# A nanobody against a Pseudonocardiales cyclic nucleotide-binding domain

The target is a cyclic nucleotide-binding domain-containing protein from Pseudonocardiales, and the sequence used here may be just one domain of it. Its binding site is built largely from strands, flanked by loops and a short helical stretch, and mixes hydrophobic side chains with charged ones.

Target sequence: MSSPPAPGLYCVFRRREVVIPAGDQLPYVDEDWADALVVVASGEVDLCCSRGGSRRFGPGSLLFFVGLGLVALRNPGLGPTVLVAHSRS

The binder is a nanobody (VHH) of 122 residues.

Starting sequence: QVQLVESGGGLVQAGGSLRLSCAASGSPISTYTMGWYRQAPGKQRELVAVITSSGRTNYADSVEGRSTISSDNAKNTVYLQLSSLKPEDTAVYYCNAFRFRSRSSSDYETYWGQGTQVTVSS

Modelled complex:
Amino acid sequence: MSSPPAPGLYCVFRRREVVIPAGDQLPYVDEDWADALVVVASGEVDLCCSRGGSRRFGPGSLLFFVGLGLVALRNPGLGPTVLVAHSRS
Amino acid sequence: QVQLVESGGGLVQAGGSLRLSCAASGSPISTYTMGWYRQAPGKQRELVAVITSSGRTNYADSVEGRSTISSDNAKNTVYLQLSSLKPEDTAVYYCNAFRFRSRSSSDYETYWGQGTQVTVSS
Repeated sequence: MSSPPAPGLYCVFRRREVVIPAGDQLPYVDEDWADALVVVASGEVDLCCSRGGSRRFGPGSLLFFVGLGLVALRNPGLGPTVLVAHSRS
Repeated sequence: QVQLVESGGGLVQAGGSLRLSCAASGSPISTYTMGWYRQAPGKQRELVAVITSSGRTNYADSVEGRSTISSDNAKNTVYLQLSSLKPEDTAVYYCNAFRFRSRSSSDYETYWGQGTQVTVSS
């Protein structure tokens, strides 16, 4: 077992929970999700593309939204969807 | 609290044009991502266009090249110009205002208007 690293080296992460109520949707713009790694913590989310298609992800999914041509995040379910976003500061 | 009131819908022949307006009150639209959505009977509500607080725009492919979203911050009003209308554009059109309170906040605000009907006849 190696010693812990010297003080002075660390990463700063920001954590945000975003709740989408049942049957609701949020508009998507890249700037709201920049540098974010997103976990679907509960419920399902549809990633809606500008071309009109969508893809559904369930709990445990690990997603990076930026650059996918998304226009909306939709909750197709009957309960709340919780997304947890982790980003660098 | 933001109140949104859409207007400008109606019956129009295919190939025609309409300008939809969304008058906002309660807060400046310049601090929101403003959007237009539509819902045809029996279908899910879908994005048409958005304009961000910085003025960037994004369009659904089905209306790209046939629509223009714009804002007039002095009048606190967002517009959607639709042209070359098709029967498939028949829907109720809704205005939306959206923002996160901050990048570190879990809270967001979303407001919807009551909608305006657009009917495109063949």

Residues are numbered sequentially along each chain, not by an antibody scheme. None of these nanobodies has been made or assayed, so every structure and every effect on binding is a prediction.

In the starting model, the binder's CDR3 lies along the target's strands. Its Phe98 rests on target Leu26 and Pro27, its Phe100 on Arg16, Val18 and Asp32, and its Tyr108 on Val18, Val19 and Leu26. From CDR2, Thr52 meets target Val29, while the framework reaches target Gln25, Ser50, Arg51, Val71 and Arg74.

Each mutant is built on the best design so far, called the reference, and compared with it. The starting design is the first reference.

## CDR3 and the neighbouring loops

Y59L/Y108F scores far below the reference. Binder Tyr59 only grazes target Ser50, whereas binder Tyr108 combines hydrophobic packing with a hydrogen bond to the backbone of target Val19. The mutant cannot be placed on the target with confidence. Phenylalanine keeps the ring but lacks the hydroxyl, so a lost polar anchor is a plausible cause, although Y59L could also be responsible.

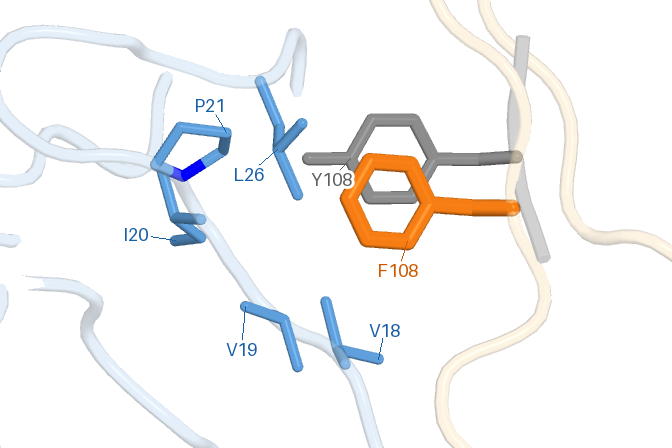
Y108F beside target Val18, Val19, Ile20, Pro21 and Leu26, with the old side chain in gray, the new one in orange and target residues in blue. The close-ups each come from a single predicted structure, whose polar contacts are dashed; only those that persist from model to model count as bonds in the text.

T52Q is predicted to be harmless, with no real gain either. Glutamine at this CDR2 position lies against target Val29 just as threonine does, and its amide finds no new partner. A backbone hydrogen bond from binder Arg45 to target Arg74 disappears without evident cost. The reference keeps Thr52.

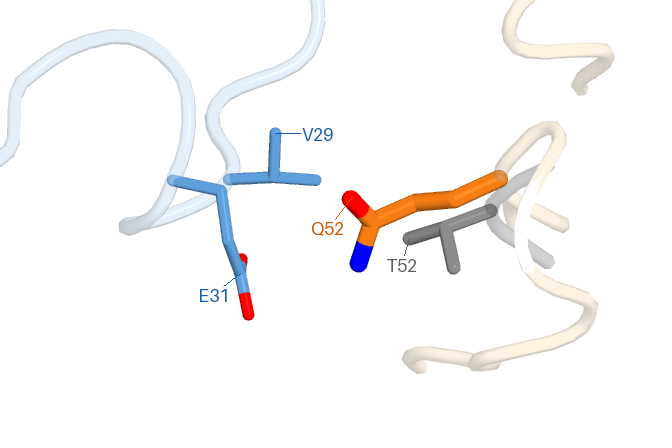
T52Q with target Val29 and Glu31.

S102D scores level with the reference and is not kept. Serine at this CDR3 position just brushes target Arg16, so an acid might be expected to form a salt bridge. The aspartate, however, makes no lasting contact with the target.

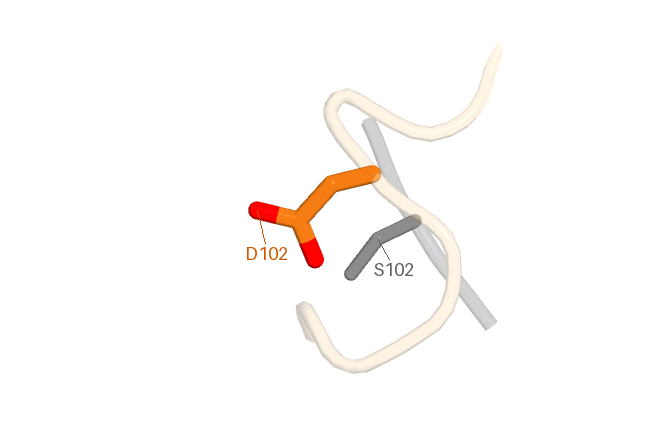
S102D, with no target residue close enough to be drawn.

T31I/S102L is expected neither to help nor to hurt, and the reference stands. Binder position 31, in CDR1, stays clear of the target as either threonine or isoleucine, and Leu102 gives up the serine's faint contact with target Arg16. The bond from binder Arg45 to target Arg74 drops out again. Hydrophobic side chains presumably add little when there is no surface to bury them against.

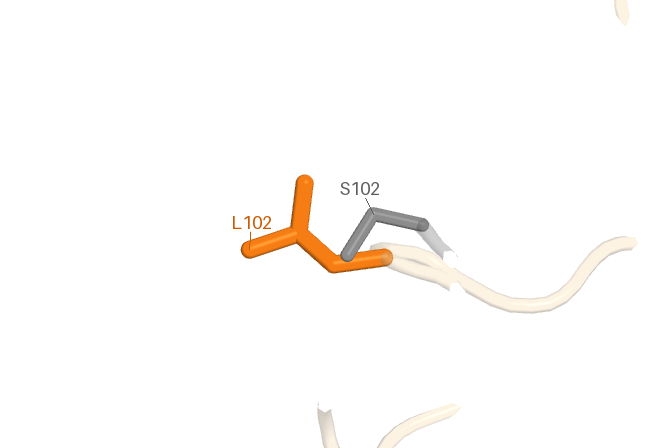
S102L, with no target residue near enough to appear.

F98W/Y108I is predicted to destabilize the complex severely. The original CDR3 rings both touch target Leu26, with Phe98 also covering Pro27 and Tyr108 covering Val18 and Val19. The mutant has no reliable binding mode. Tryptophan may be too large for its place, and isoleucine offers neither a flat ring nor a hydroxyl, but the two effects cannot be separated.

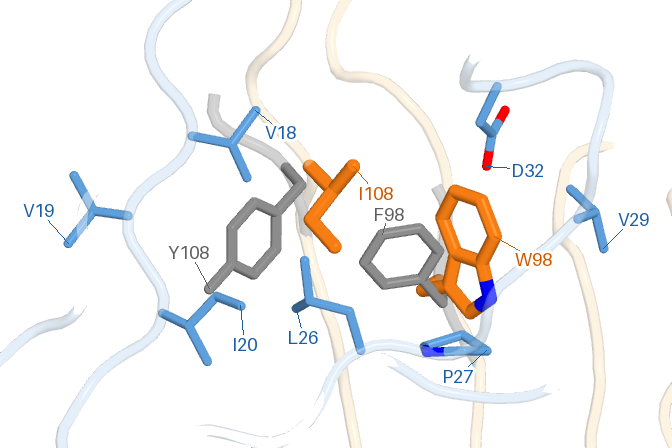
Y108I and F98W, laid onto the earlier design's pose, with target Val18, Val19, Ile20, Leu26, Pro27, Val29 and Asp32.

F100Y/Y108R also falls far below the reference. Binder Phe100 normally sits against target Arg16, Val18 and Asp32, but this mutant's placement is too uncertain to assign new contacts. One mutation adds a hydroxyl to a packed ring, and the other brings a flexible, charged side chain to a hydrophobic patch. Either could be costly.

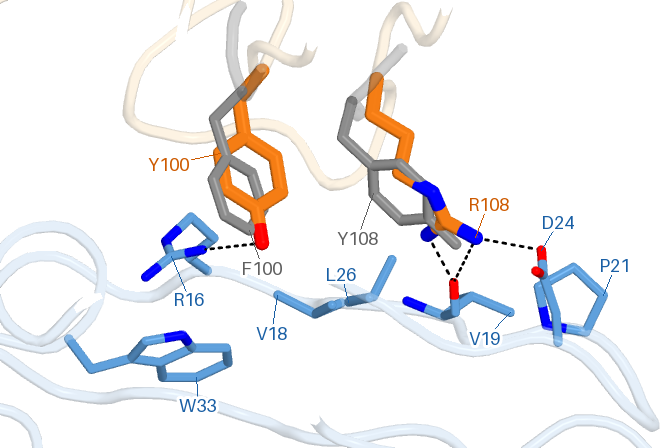
Y108R and F100Y among target Arg16, Val18, Val19, Pro21, Asp24, Leu26 and Trp33.

S106D is predicted to be neutral and is left behind. Like serine, aspartate at this CDR3 position hydrogen-bonds to the backbone of target Glu17. It no longer packs against that residue, and binder Tyr108 loses its packing on target Val19. The position seems tolerant, even of an acid beside a glutamate.

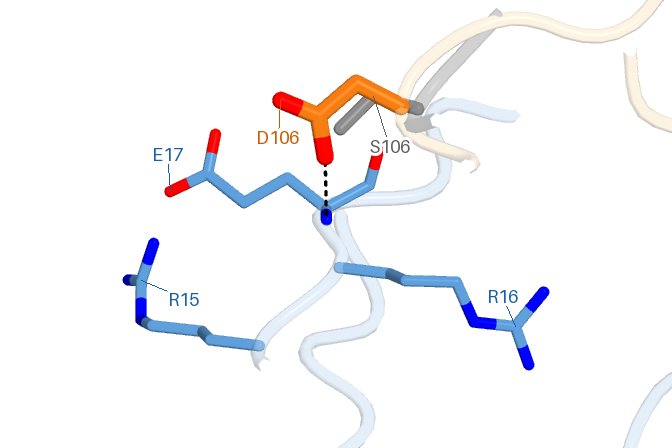
S106D next to target Arg15, Arg16 and Glu17.

T33D/Y108H is expected to hurt badly. Binder Thr33, in CDR1, has no consistent contact in the reference, while Tyr108 is well engaged with target Val18, Val19 and Leu26. No dependable complex emerges for the mutant. Histidine is smaller and more polar than tyrosine and may cover this patch poorly, though the new charge at position 33 could contribute.

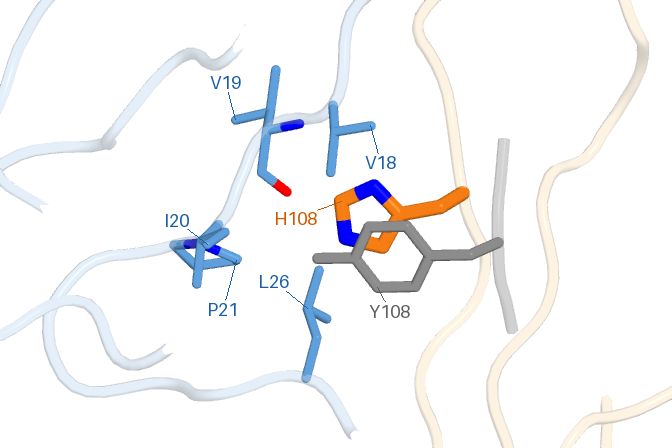
Y108H with target Val18, Val19, Ile20, Pro21 and Leu26.

## CDR2 and the flanks of CDR3

N58R/F100V is predicted to be very harmful. Binder Asn58, in CDR2, lightly touches target Leu70 and Val71, and the mutant again lacks a trustworthy orientation. Valine probably cannot fill the space that binder Phe100 occupies against target Arg16, Val18 and Asp32. The pair does not reveal how arginine alone would fare at position 58.

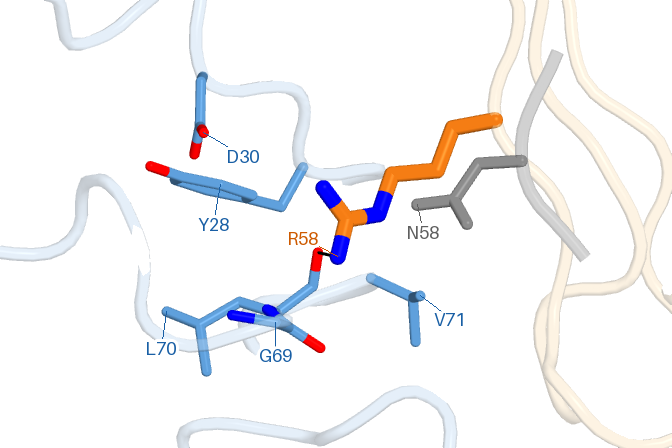
N58R near target Tyr28, Asp30, Gly69, Leu70 and Val71.

N58K/T110N scores above the reference and replaces it. Where asparagine only skimmed the surface, binder Lys58 hydrogen-bonds to the backbone of target Leu70 and packs against Val71. Lysine suits such a spot, with a hydrocarbon stem to lay against a valine and an amino tip to offer a carbonyl.

In CDR3, Thr110 had no stable contact, but Asn110 hydrogen-bonds to the backbone of target Gln25, and binder Trp112 now rests on that same residue. Both mutations add contacts, so neither can take sole credit.

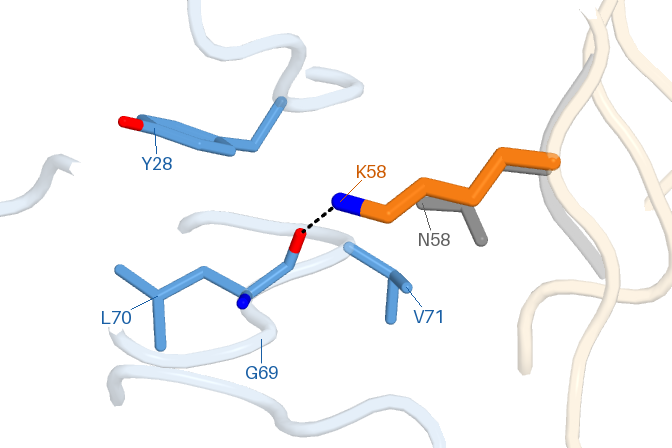
N58K with target Tyr28, Gly69, Leu70 and Val71.

D107S is predicted to stabilize the complex further, and it joins the reference. Neither aspartate nor serine at this CDR3 position holds a contact with the target, so the effect appears to be indirect. Neighbouring Tyr108 trades its packing and hydrogen bond at target Val19 for packing on Ile20 and a hydrogen bond to Asp24. Binder Thr33 also settles against target Pro27.

Removing the charge may let the loop sit more comfortably near the acidic Asp24 of the target. In this new reference, binder Asn110 hydrogen-bonds to that aspartate too.

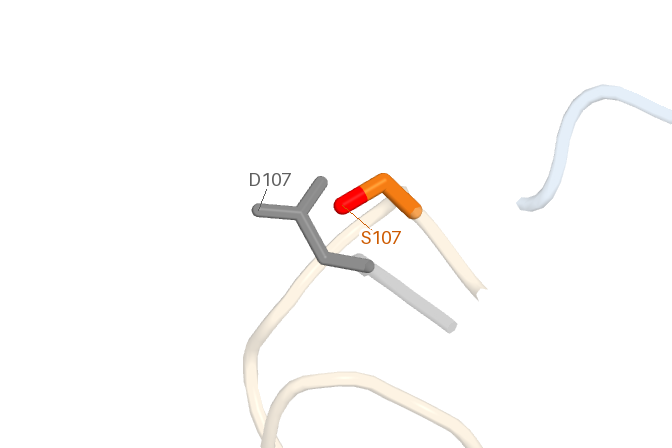
D107S, with no target residue within drawing range.

## Around the target strand from Asp24 to Pro27

Y108D/N110D is expected to hurt severely. In the reference, both binder residues hydrogen-bond to target Asp24, with Tyr108 also lying on Val18, Ile20 and Leu26 and Asn110 holding the Gln25 backbone. The mutant finds no convincing position on the target. The likely explanation is that acids in place of hydrogen-bond donors repel Asp24, while the ring's packing is lost as well.

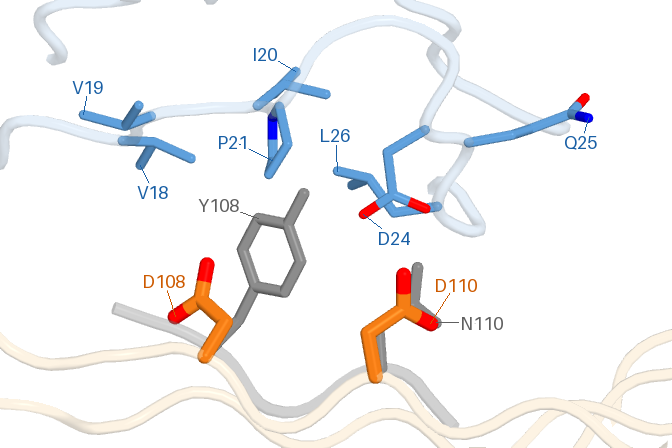
Y108D and N110D, laid onto the earlier design's pose, with target Val18, Val19, Ile20, Pro21, Asp24, Gln25 and Leu26.

S54N/Y108R scores far below the reference. Binder Ser54, in CDR2, is only in marginal contact with target Glu31. Arginine at 108 could in principle pair with target Asp24, yet no credible complex results. Y108R has now fared badly alongside two different mutations, which suggests that a complementary charge cannot replace the ring on target Val18, Ile20 and Leu26.

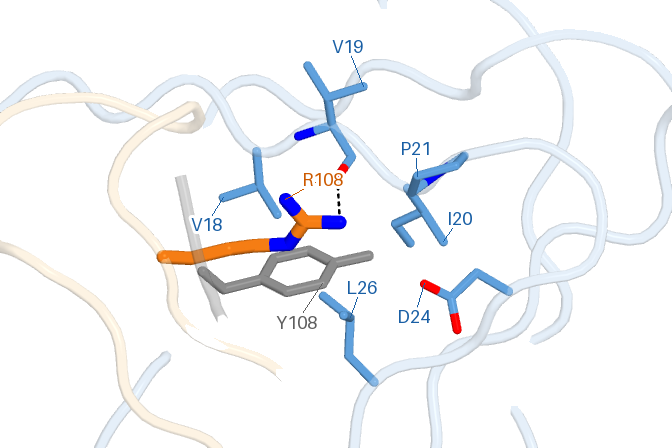
Y108R with target Val18, Val19, Ile20, Pro21, Asp24 and Leu26.

Y59W/N110G is predicted to be strongly harmful. Here the contacts can be followed: binder Trp59 just brushes target Ser50, much as tyrosine did, while Gly110 loses the hydrogen bonds to target Asp24 and the Gln25 backbone. Binder Tyr108 leaves target Ile20 and Asp24 and returns to the Val19 backbone, and binder Thr33 lifts off target Pro27. These losses point toward N110G, although it is not tested alone.

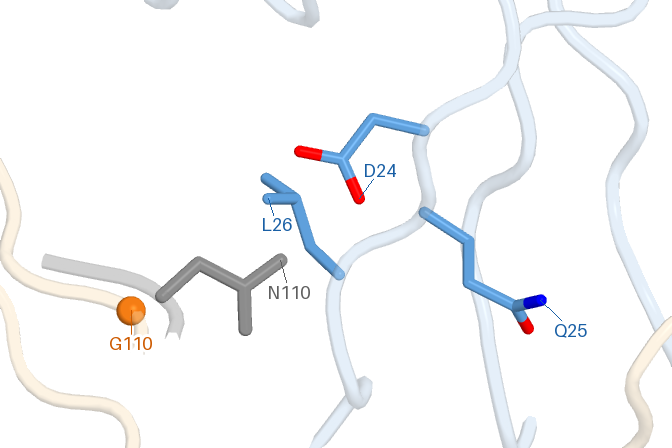
N110G beside target Asp24, Gln25 and Leu26.

V50L is predicted to destabilize the complex, though less drastically. Valine at this CDR2 position sits at the edge of target Pro27, and the longer leucine reaches Val29. In exchange, binder Thr33 loses target Pro27, binder Lys58 loses its packing on target Val71, and binder Asp61 loses a hydrogen bond to target Ser50. Binder Tyr108 regains its bond to the target Val19 backbone. The extra bulk seems to push neighbouring residues off their partners, so Val50 stays.

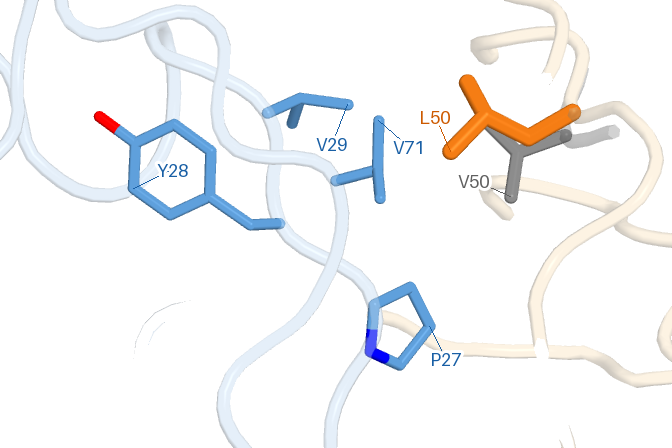
V50L with target Pro27, Tyr28, Val29 and Val71.

## The middle of CDR3

F98I/F100Y scores well below the reference, by a large margin. The binder's phenylalanines cover target Leu26 and Pro27 from position 98, and Arg16, Val18 and Asp32 from position 100. With both replaced, the model gives no reliable arrangement. Tyr108 is intact here, so at least one of these rings appears to matter in its own right.

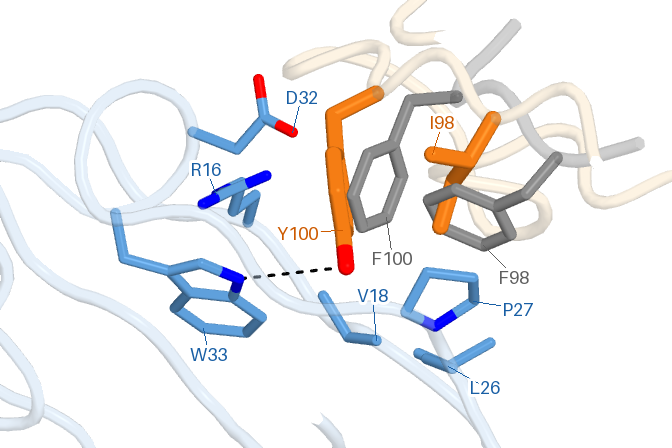
F100Y and F98I among target Arg16, Val18, Leu26, Pro27, Asp32 and Trp33.

S104D/S106G is expected to help and is carried forward. Binder Ser104 only skirts target Arg16 in the reference, whereas Asp104 forms a salt bridge with target Arg14. Gly106 exchanges the serine's packing on target Glu17 for light contact along Arg16 to Val19. Binder Phe100 gains target Trp33, and the bond from binder Arg45 to target Arg74 is lost. The salt bridge is an attractive explanation, but glycine's flexibility may also help the loop settle.

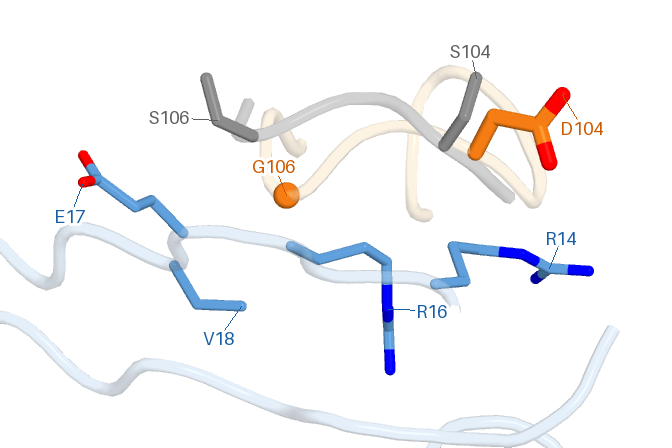
S106G and S104D with target Arg14, Arg16, Glu17 and Val18.

## The complete interface

The best design overall carries N58K/S104D/S106G/D107S/T110N. It scores far above the starting nanobody, and its interface is predicted with confidence.

Final sequence: QVQLVESGGGLVQAGGSLRLSCAASGSPISTYTMGWYRQAPGKQRELVAVITSSGRTKYADSVEGRSTISSDNAKNTVYLQLSSLKPEDTAVYYCNAFRFRSRDSGSYENYWGQGTQVTVSS

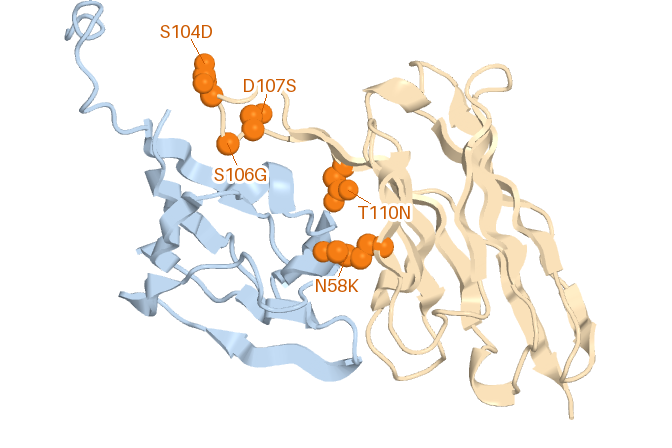
The whole final complex, with the target in pale blue, the binder in pale orange and the side chains that differ from the start as orange spheres.

The predictions favor an aromatic core in CDR3: Phe98 on target Leu26 and Pro27, Phe100 on target Val18, Asp32 and Trp33, and Tyr108 on target Val18, Ile20 and Leu26 with a hydrogen bond to Asp24. Every mutant that alters one of these rings scores far lower. Each also carries a second mutation, so the case is cumulative, and it is strongest for Tyr108.

Around that core, the models favor polar side chains with a partner in reach. Binder Asn110 serves target Asp24 and the Gln25 backbone, and binder Lys58 serves the target Leu70 backbone and Val71. Binder Asp104, introduced with Gly106, pairs with target Arg14, and binder Arg56 pairs with target Glu31. Framework residues Tyr37, Gln44, Arg45, Leu47 and Asp61 complete the modelled interface, though none is tested by mutation.

The predictions prefer serine to aspartate at binder position 107 and show no benefit from the changes tried at 31, 52 and 102. They argue against extra bulk at position 50, acids facing target Asp24, stripping the side chain from position 110, and replacing the CDR3 rings, even with close relatives.